Researcher: We start from a helical minibinder against a bacterial head-tail adaptor protein.

The target sequence: MECQITLIHPGEKPEDDEKTVVFAEMNPVGRDEFQSAGVNGYKAECQFVIWAEEYDEQPELLAGNKRLTIYRTYGARPDGKIELYAAERVGNHGR

The starting binder: MRKELNAMIQILYEYAQETGDEEASELVREILELKRRLKDKEAQKEILEILRKGRRLMEEKGGISKEDLEEYKKALKGFEEEVQ

Computed backbone of the complex, before any changes:
Amino acid sequence: MECQITLIHPGEKPEDDEKTVVFAEMNPVGRDEFQSAGVNGYKAECQFVIWAEEYDEQPELLAGNKRLTIYRTYGARPDGKIELYAAERVGNHGR
Amino acid sequence: MRKELNAMIQILYEYAQETGDEEASELVREILELKRRLKDKEAQKEILEILRKGRRLMEEKGGISKEDLEEYKKALKGFEEEVQ
Repeated sequence: MECQITLIHPGEKPEDDEKTVVFAEMNPVGRDEFQSAGVNGYKAECQFVIWAEEYDEQPELLAGNKRLTIYRTYGARPDGKIELYAAERVGNHGR
Repeated sequence: MRKELNAMIQILYEYAQETGDEEASELVREILELKRRLKDKEAQKEILEILRKGRRLMEEKGGISKEDLEEYKKALKGFEEEVQ
């Protein structure tokens, strides 16, 4: 599913966040990745595929109204894209 | 060049989200597609023209703060000089 997401370098205050909007392909994750996320304290994850040149090691992204943590990356792939695995951190649901 | 471009895209994107303006949303989409070829001089010229449309759109329709518009115009001037 093609969408637009915002990559975020968090600042000390929310108004200091460094934001970059990019195109992304949003995909569900497989069972192997789902297990890995749970071990690291993450729940309900998605895979986002973006152009690798857009990624500057941002630790977070905004997809719709959800602010997600990027806990794993894979790439760059031969097609020039990078896979970002992002999820809500377990226990942060009220933020 | 990329940093200035990212700043302008972000301003235009937030403008589109806040106002619901579909024309602004389409401009963002067009720039993001061309950004994949940012090293290409022709793509840089196309992006520049779309950014100029974005400036005019926000000026004519309003709904952008004076501070954001000035930031956009400053970044646009820098980007124009680099496209040369």

How does it sit?

Modeller: Every structure and outcome here is a model's prediction, plausible but untested by experiment. The binder lays two helices against the target's strands. On helix 1, Asn6, Ile9, Gln10 and Tyr13 cover the target's Gln4 and Lys19 to Val21. On helix 2, Arg29, Leu32 and Glu33 gather around the target's Phe23, and Arg36 rests on its Trp51. The binder's Arg2 and Lys35 form salt bridges to an acidic helical patch, the target's Glu53 and Glu54.

Researcher: What does Val28→Leu do on binder helix 2?

Modeller: It is predicted to weaken binding greatly. Val28 only grazes the target's Gln4, and the leucine mutant has no reliable placement. A longer hydrophobic side chain may crowd that polar neighbor, though so light a contact hardly explains the loss.

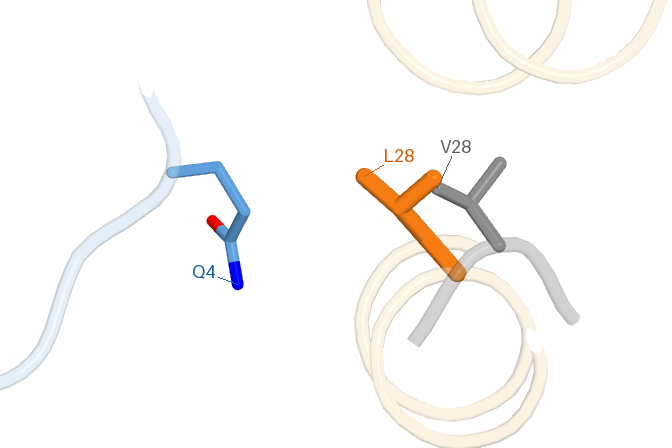
Val28→Leu beside the target's Gln4, with the old side chain gray, the new one orange and target residues blue. The close-ups each come from a single predicted structure, whose polar contacts are dashed; the discussion ignores those that don't recur across predictions.

Researcher: And Arg2→His/Leu32→Thr?

Modeller: Predicted binding falls sharply. In the parent sequence, Arg2 pairs with the target's Glu53 and Glu54, while Leu32 nestles against its Gln4, Val22 and Phe23. The mutant finds no convincing pose. Histidine offers less charge and threonine less hydrophobic surface, so either could be responsible.

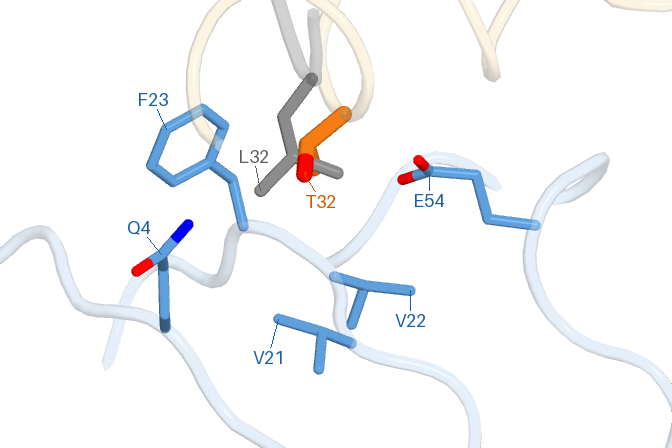
Leu32→Thr with the target's Gln4, Val21, Val22, Phe23 and Glu54.

Researcher: What about Leu32→Glu alone?

Modeller: This is predicted to weaken binding severely, leaving the docking uncertain. Leucine suits the greasy surface of the target's Val22 and Phe23. A carboxylate there would probably have to shed water without gaining a charged partner.

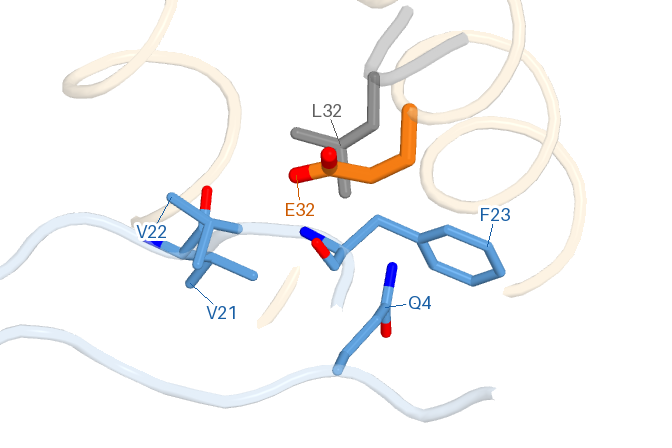
Leu32→Glu facing the target's Gln4 and Val21 to Phe23.

Researcher: How does Ile9→Tyr fare on helix 1?

Modeller: The model predicts far weaker binding. Ile9 makes a compact hydrophobic contact with the target's Val21, whereas the tyrosine mutant cannot be placed with confidence. The ring is plausibly too bulky to lie between helix and strand.

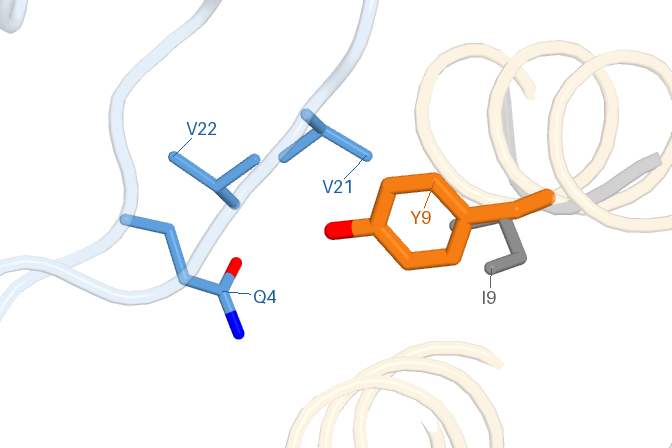
Ile9→Tyr laid onto the parent's pose, with the target's Gln4, Val21 and Val22.

Researcher: What happens with Glu14→Trp/Glu33→Ile?

Modeller: Together they are predicted to weaken binding. Glu14 brushes the target's Lys19 and Glu33 leans on its Phe23, but the mutant has no dependable pose. Losing a negative charge near the lysine could matter, as could reshaping the contact with the ring; this pair cannot distinguish them.

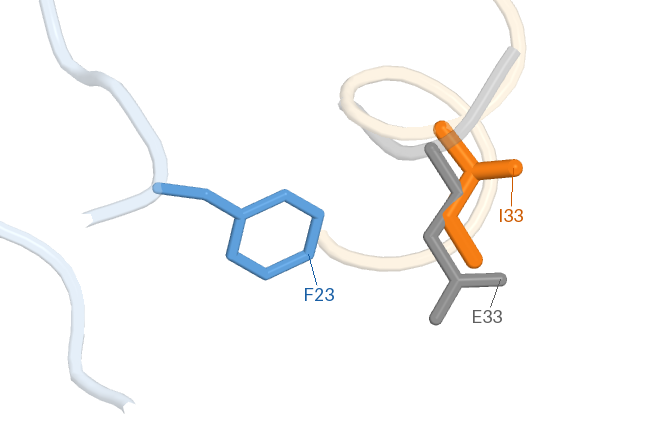
Glu33→Ile next to the target's Phe23.

Researcher: And Arg2→His by itself?

Modeller: Binding is predicted to weaken, though less than when Leu32→Thr accompanies it, and the pose is again uncertain. Short and mostly neutral, histidine is unlikely to replace arginine's bridges to the target's Glu53 and Glu54. The comparison suggests that the threonine does additional harm.

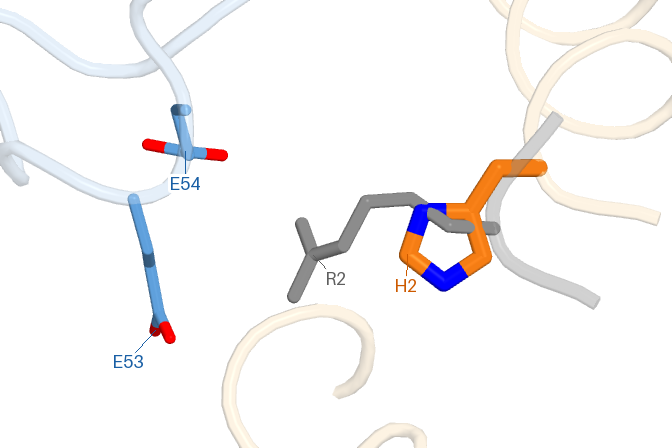
Arg2→His near the target's Glu53 and Glu54.

Researcher: What does Val28→Asn give?

Modeller: Predicted binding is about the same, so the parent sequence stays. Asparagine turns valine's faint touch on the target's Gln4 into a hydrogen bond, perhaps merely replacing bonds to water. The position seems to accept a small polar residue more readily than leucine.

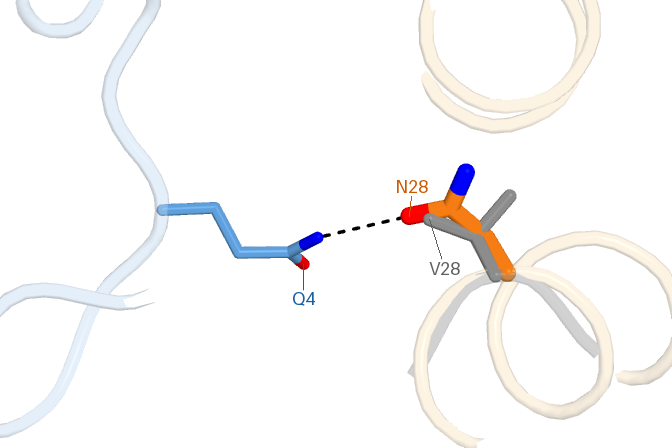
Val28→Asn alongside the target's Gln4.

Researcher: How about Lys35→Arg/Leu57→Val?

Modeller: The pair is predicted to strengthen binding and becomes the parent sequence. Lys35 lies against the target's Glu54 in a salt bridge. Arginine keeps the bridge and adds a hydrogen bond to the backbone of the target's Val21, as its broad guanidinium group allows. Position 57, on helix 3, has no lasting target contact either way.

Elsewhere, the binder's Leu32 shifts from Val22 to Val21, Arg2 lets go of Glu54, and Gln10 loses its hydrogen bond to the Val21 backbone. Arginine is the more obvious explanation, but neither substitution is isolated.

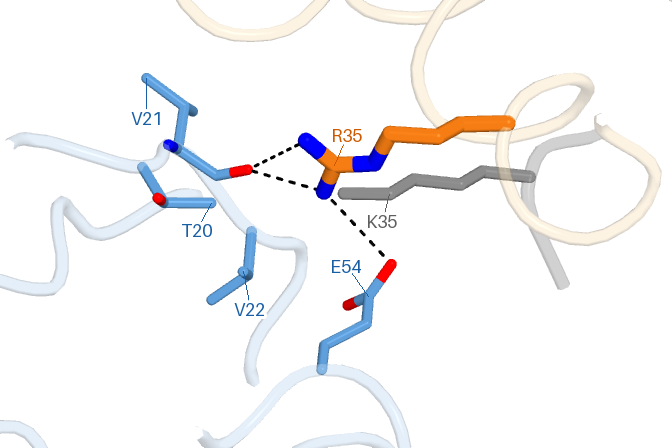
Lys35→Arg with the target's Thr20 to Val22 and Glu54.

Researcher: And Ile11→Thr on helix 1?

Modeller: Stronger binding is predicted, and this mutant is carried forward. Neither side chain steadily touches the target. However, the neighboring binder residue, Gln10, gains a hydrogen bond to the target's Thr6 and recovers the one to the Val21 backbone. The effect looks indirect, perhaps a small adjustment of the helix.

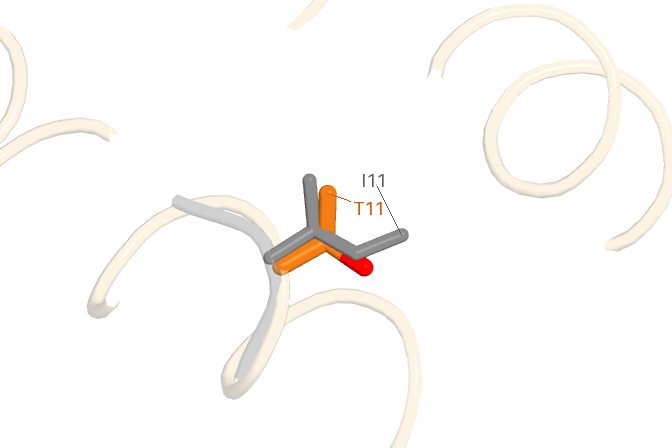
Ile11→Thr, with no target residue close enough to draw.

Researcher: What comes of Gln10→Glu/Arg36→Lys?

Modeller: They are predicted to weaken binding substantially, and no credible pose emerges. In the parent sequence, Gln10 makes those hydrogen bonds and rests on the target's Lys19, while Arg36 lies on its Trp51 and now bridges to Glu53. Glutamate cannot donate hydrogen bonds as glutamine does, and lysine lacks arginine's flat head, but their effects are entangled here.

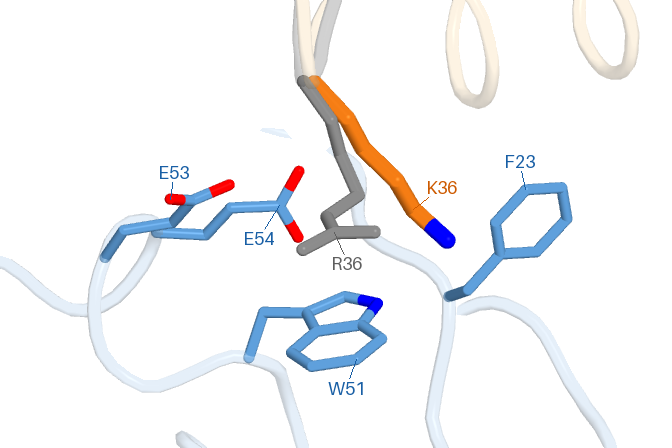
Arg36→Lys laid onto the parent's pose, with the target's Phe23, Trp51, Glu53 and Glu54.

Researcher: And Gln10→Thr/Leu32→Tyr?

Modeller: A large drop in binding is predicted, with the placement unresolved. Threonine shortens the side chain facing the target's Thr6 and Lys19. Tyrosine puts a big ring where leucine fits against the target's Gln4, Val21 and Phe23. Crowding there is plausible, although neither substitution appears alone.

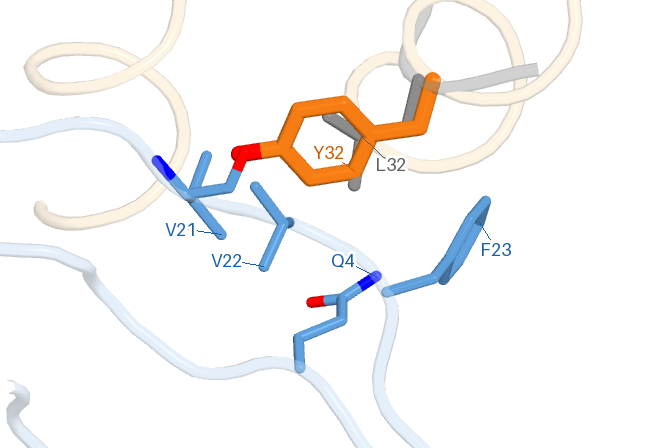
Leu32→Tyr superposed on the parent's pose, with the target's Gln4 and Val21 to Phe23.

Researcher: What does Glu71→Ala do on helix 4?

Modeller: It leaves predicted binding essentially unchanged and is not kept. Neither residue makes a persistent target contact, so this charge appears dispensable.

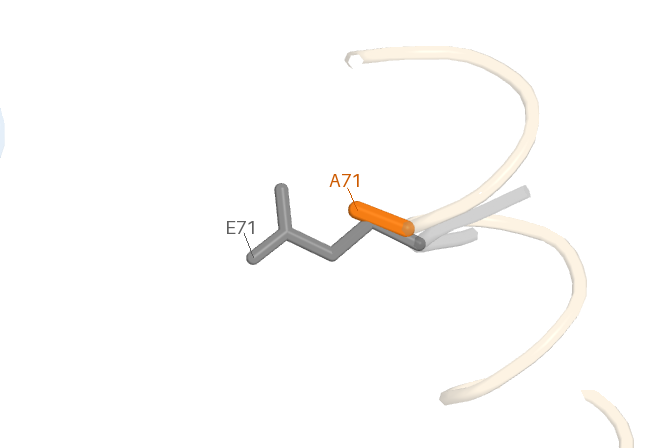
Glu71→Ala, with no target residue near enough to show.

Researcher: What about Arg36→Lys alone?

Modeller: That is predicted to weaken binding greatly. Lysine still lies on the target's Trp51 but loses the salt bridge to Glu53, and the binder's Gln10 releases the target's Thr6. Positive charge alone seems insufficient: arginine's reach and shape probably let it serve ring and acid together. This substitution could also account for the loss with Gln10→Glu/Arg36→Lys.

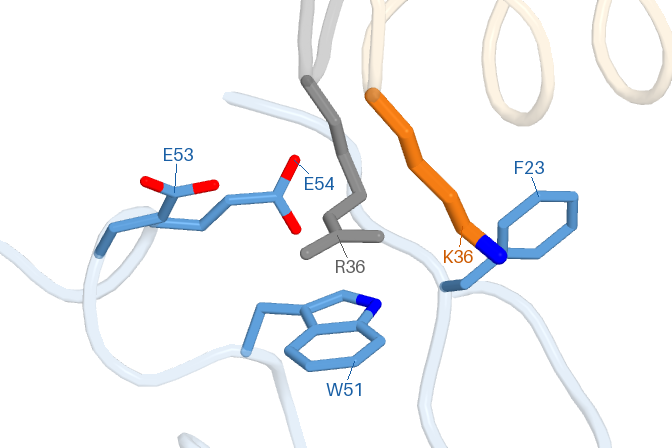
Arg36→Lys among the target's Phe23, Trp51, Glu53 and Glu54.

Researcher: How does Arg35→Phe turn out?

Modeller: Much weaker binding is expected, with no trustworthy pose. Phenylalanine can supply neither the salt bridge to the target's Glu54 nor the hydrogen bond to its Val21 backbone. Despite hydrophobic neighbors, this spot appears to need a charged hydrogen-bond donor.

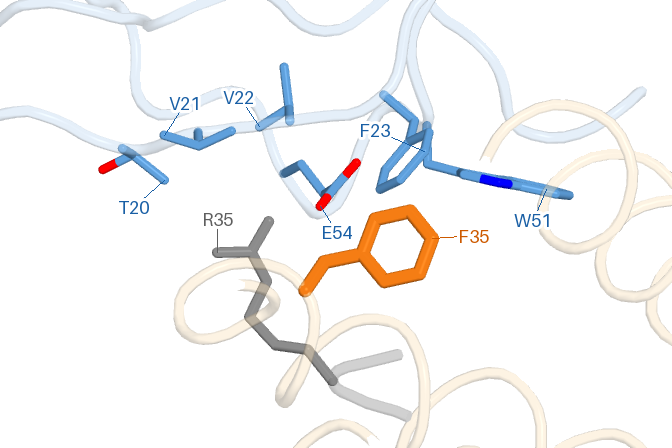
Arg35→Phe with the target's Thr20 to Phe23, Trp51 and Glu54.

Researcher: And Gln10→Ala?

Modeller: It is predicted to strengthen binding, so it joins the parent sequence. Alanine gives up the hydrogen bonds to the target's Thr6 and Val21 backbone, and only skims Lys19 and Val21. The contacts do not explain the gain. Alanine favors helices and has no flexible side chain to immobilize, which may outweigh those bonds.

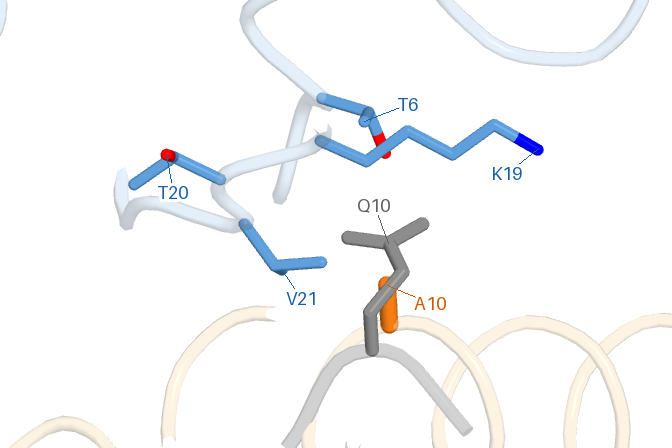
Gln10→Ala opposite the target's Thr6 and Lys19 to Val21.

Researcher: What about Glu22→Arg/Glu49→Arg?

Modeller: The prediction shows no real change in binding, and the parent sequence stands. These positions, on binder helices 2 and 3, make no steady target contact before or after. Adding positive charge away from the interface seems to offer little.

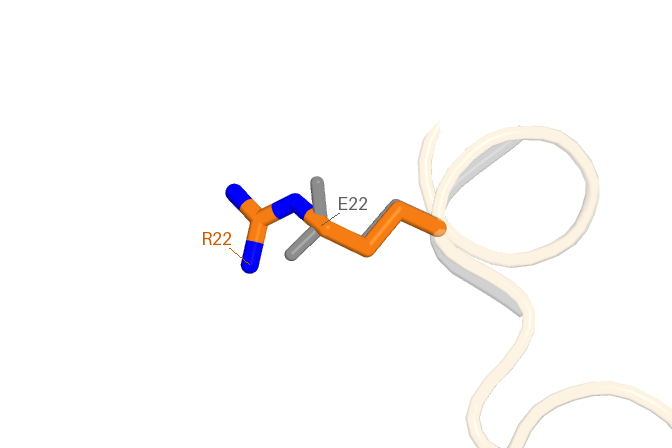
Glu22→Arg, with no target residue within drawing range.

Researcher: And Lys3→Leu on helix 1?

Modeller: Predicted binding holds roughly level, so lysine stays. Its salt bridge to the target's Glu18 gives way to a glancing contact from leucine. That ion pair may be too exposed to water to contribute much.

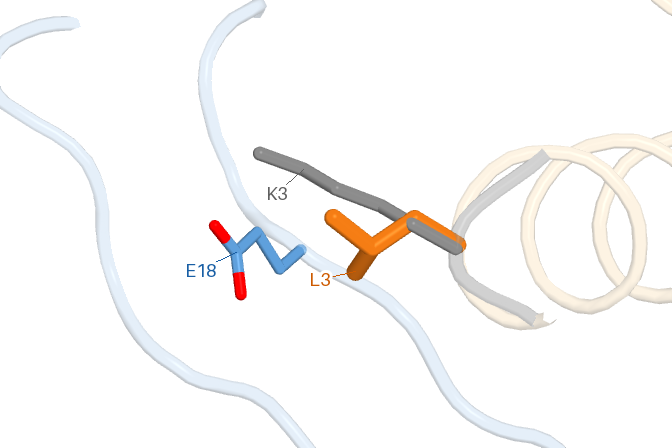
Lys3→Leu beside the target's Glu18.

Researcher: Which design comes out best overall?

Modeller: The one carrying Gln10→Ala/Ile11→Thr/Lys35→Arg/Leu57→Val. It has a confidently modelled interface and is predicted to bind far more strongly than the starting design.

Its sequence: MRKELNAMIATLYEYAQETGDEEASELVREILELRRRLKDKEAQKEILEILRKGRRVMEEKGGISKEDLEEYKKALKGFEEEVQ

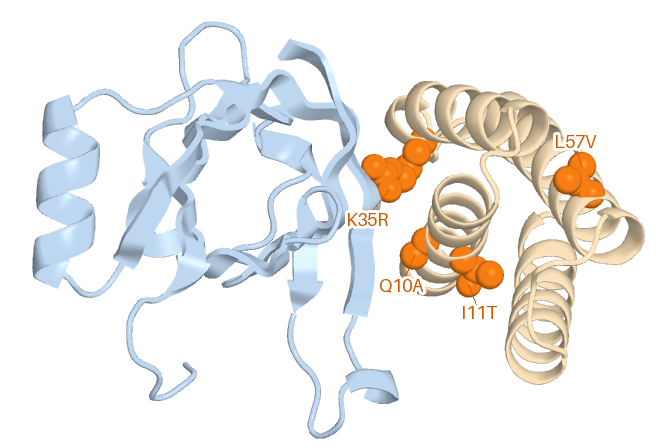
The final complex, with the target pale blue, the binder pale orange and side chains that differ from the start as orange spheres.

Researcher: So what does this target want from a binder?

Modeller: The predictions favor medium-sized aliphatic side chains against its strands: Ile9 on the target's Val21, and Leu32 on its Gln4, Val21 and Phe23. Around them, the binder's Asn6 rests on Thr20, Arg29 and Glu33 flank Phe23, Glu14 pairs with Lys19, and Tyr13 lies on Gln4 and Val21 while hydrogen-bonding to the Gln4 backbone.

They also favor arginines at the acidic patch. The binder's Arg35 links Glu54 with the Val21 backbone, and Arg36 links Glu53 with Trp51. Arg2 is preferred to histidine in the starting design, although its bridges are not among the final contacts. Alanine suits binder position 10, and threonine at 11 appears to help indirectly.

The predictions argue against extra bulk at binder positions 9 and 28, an acid at 32, an aromatic ring at 35 and lysine at 36. An added hydrogen bond, or extra charge away from the interface, does not by itself promise stronger predicted binding.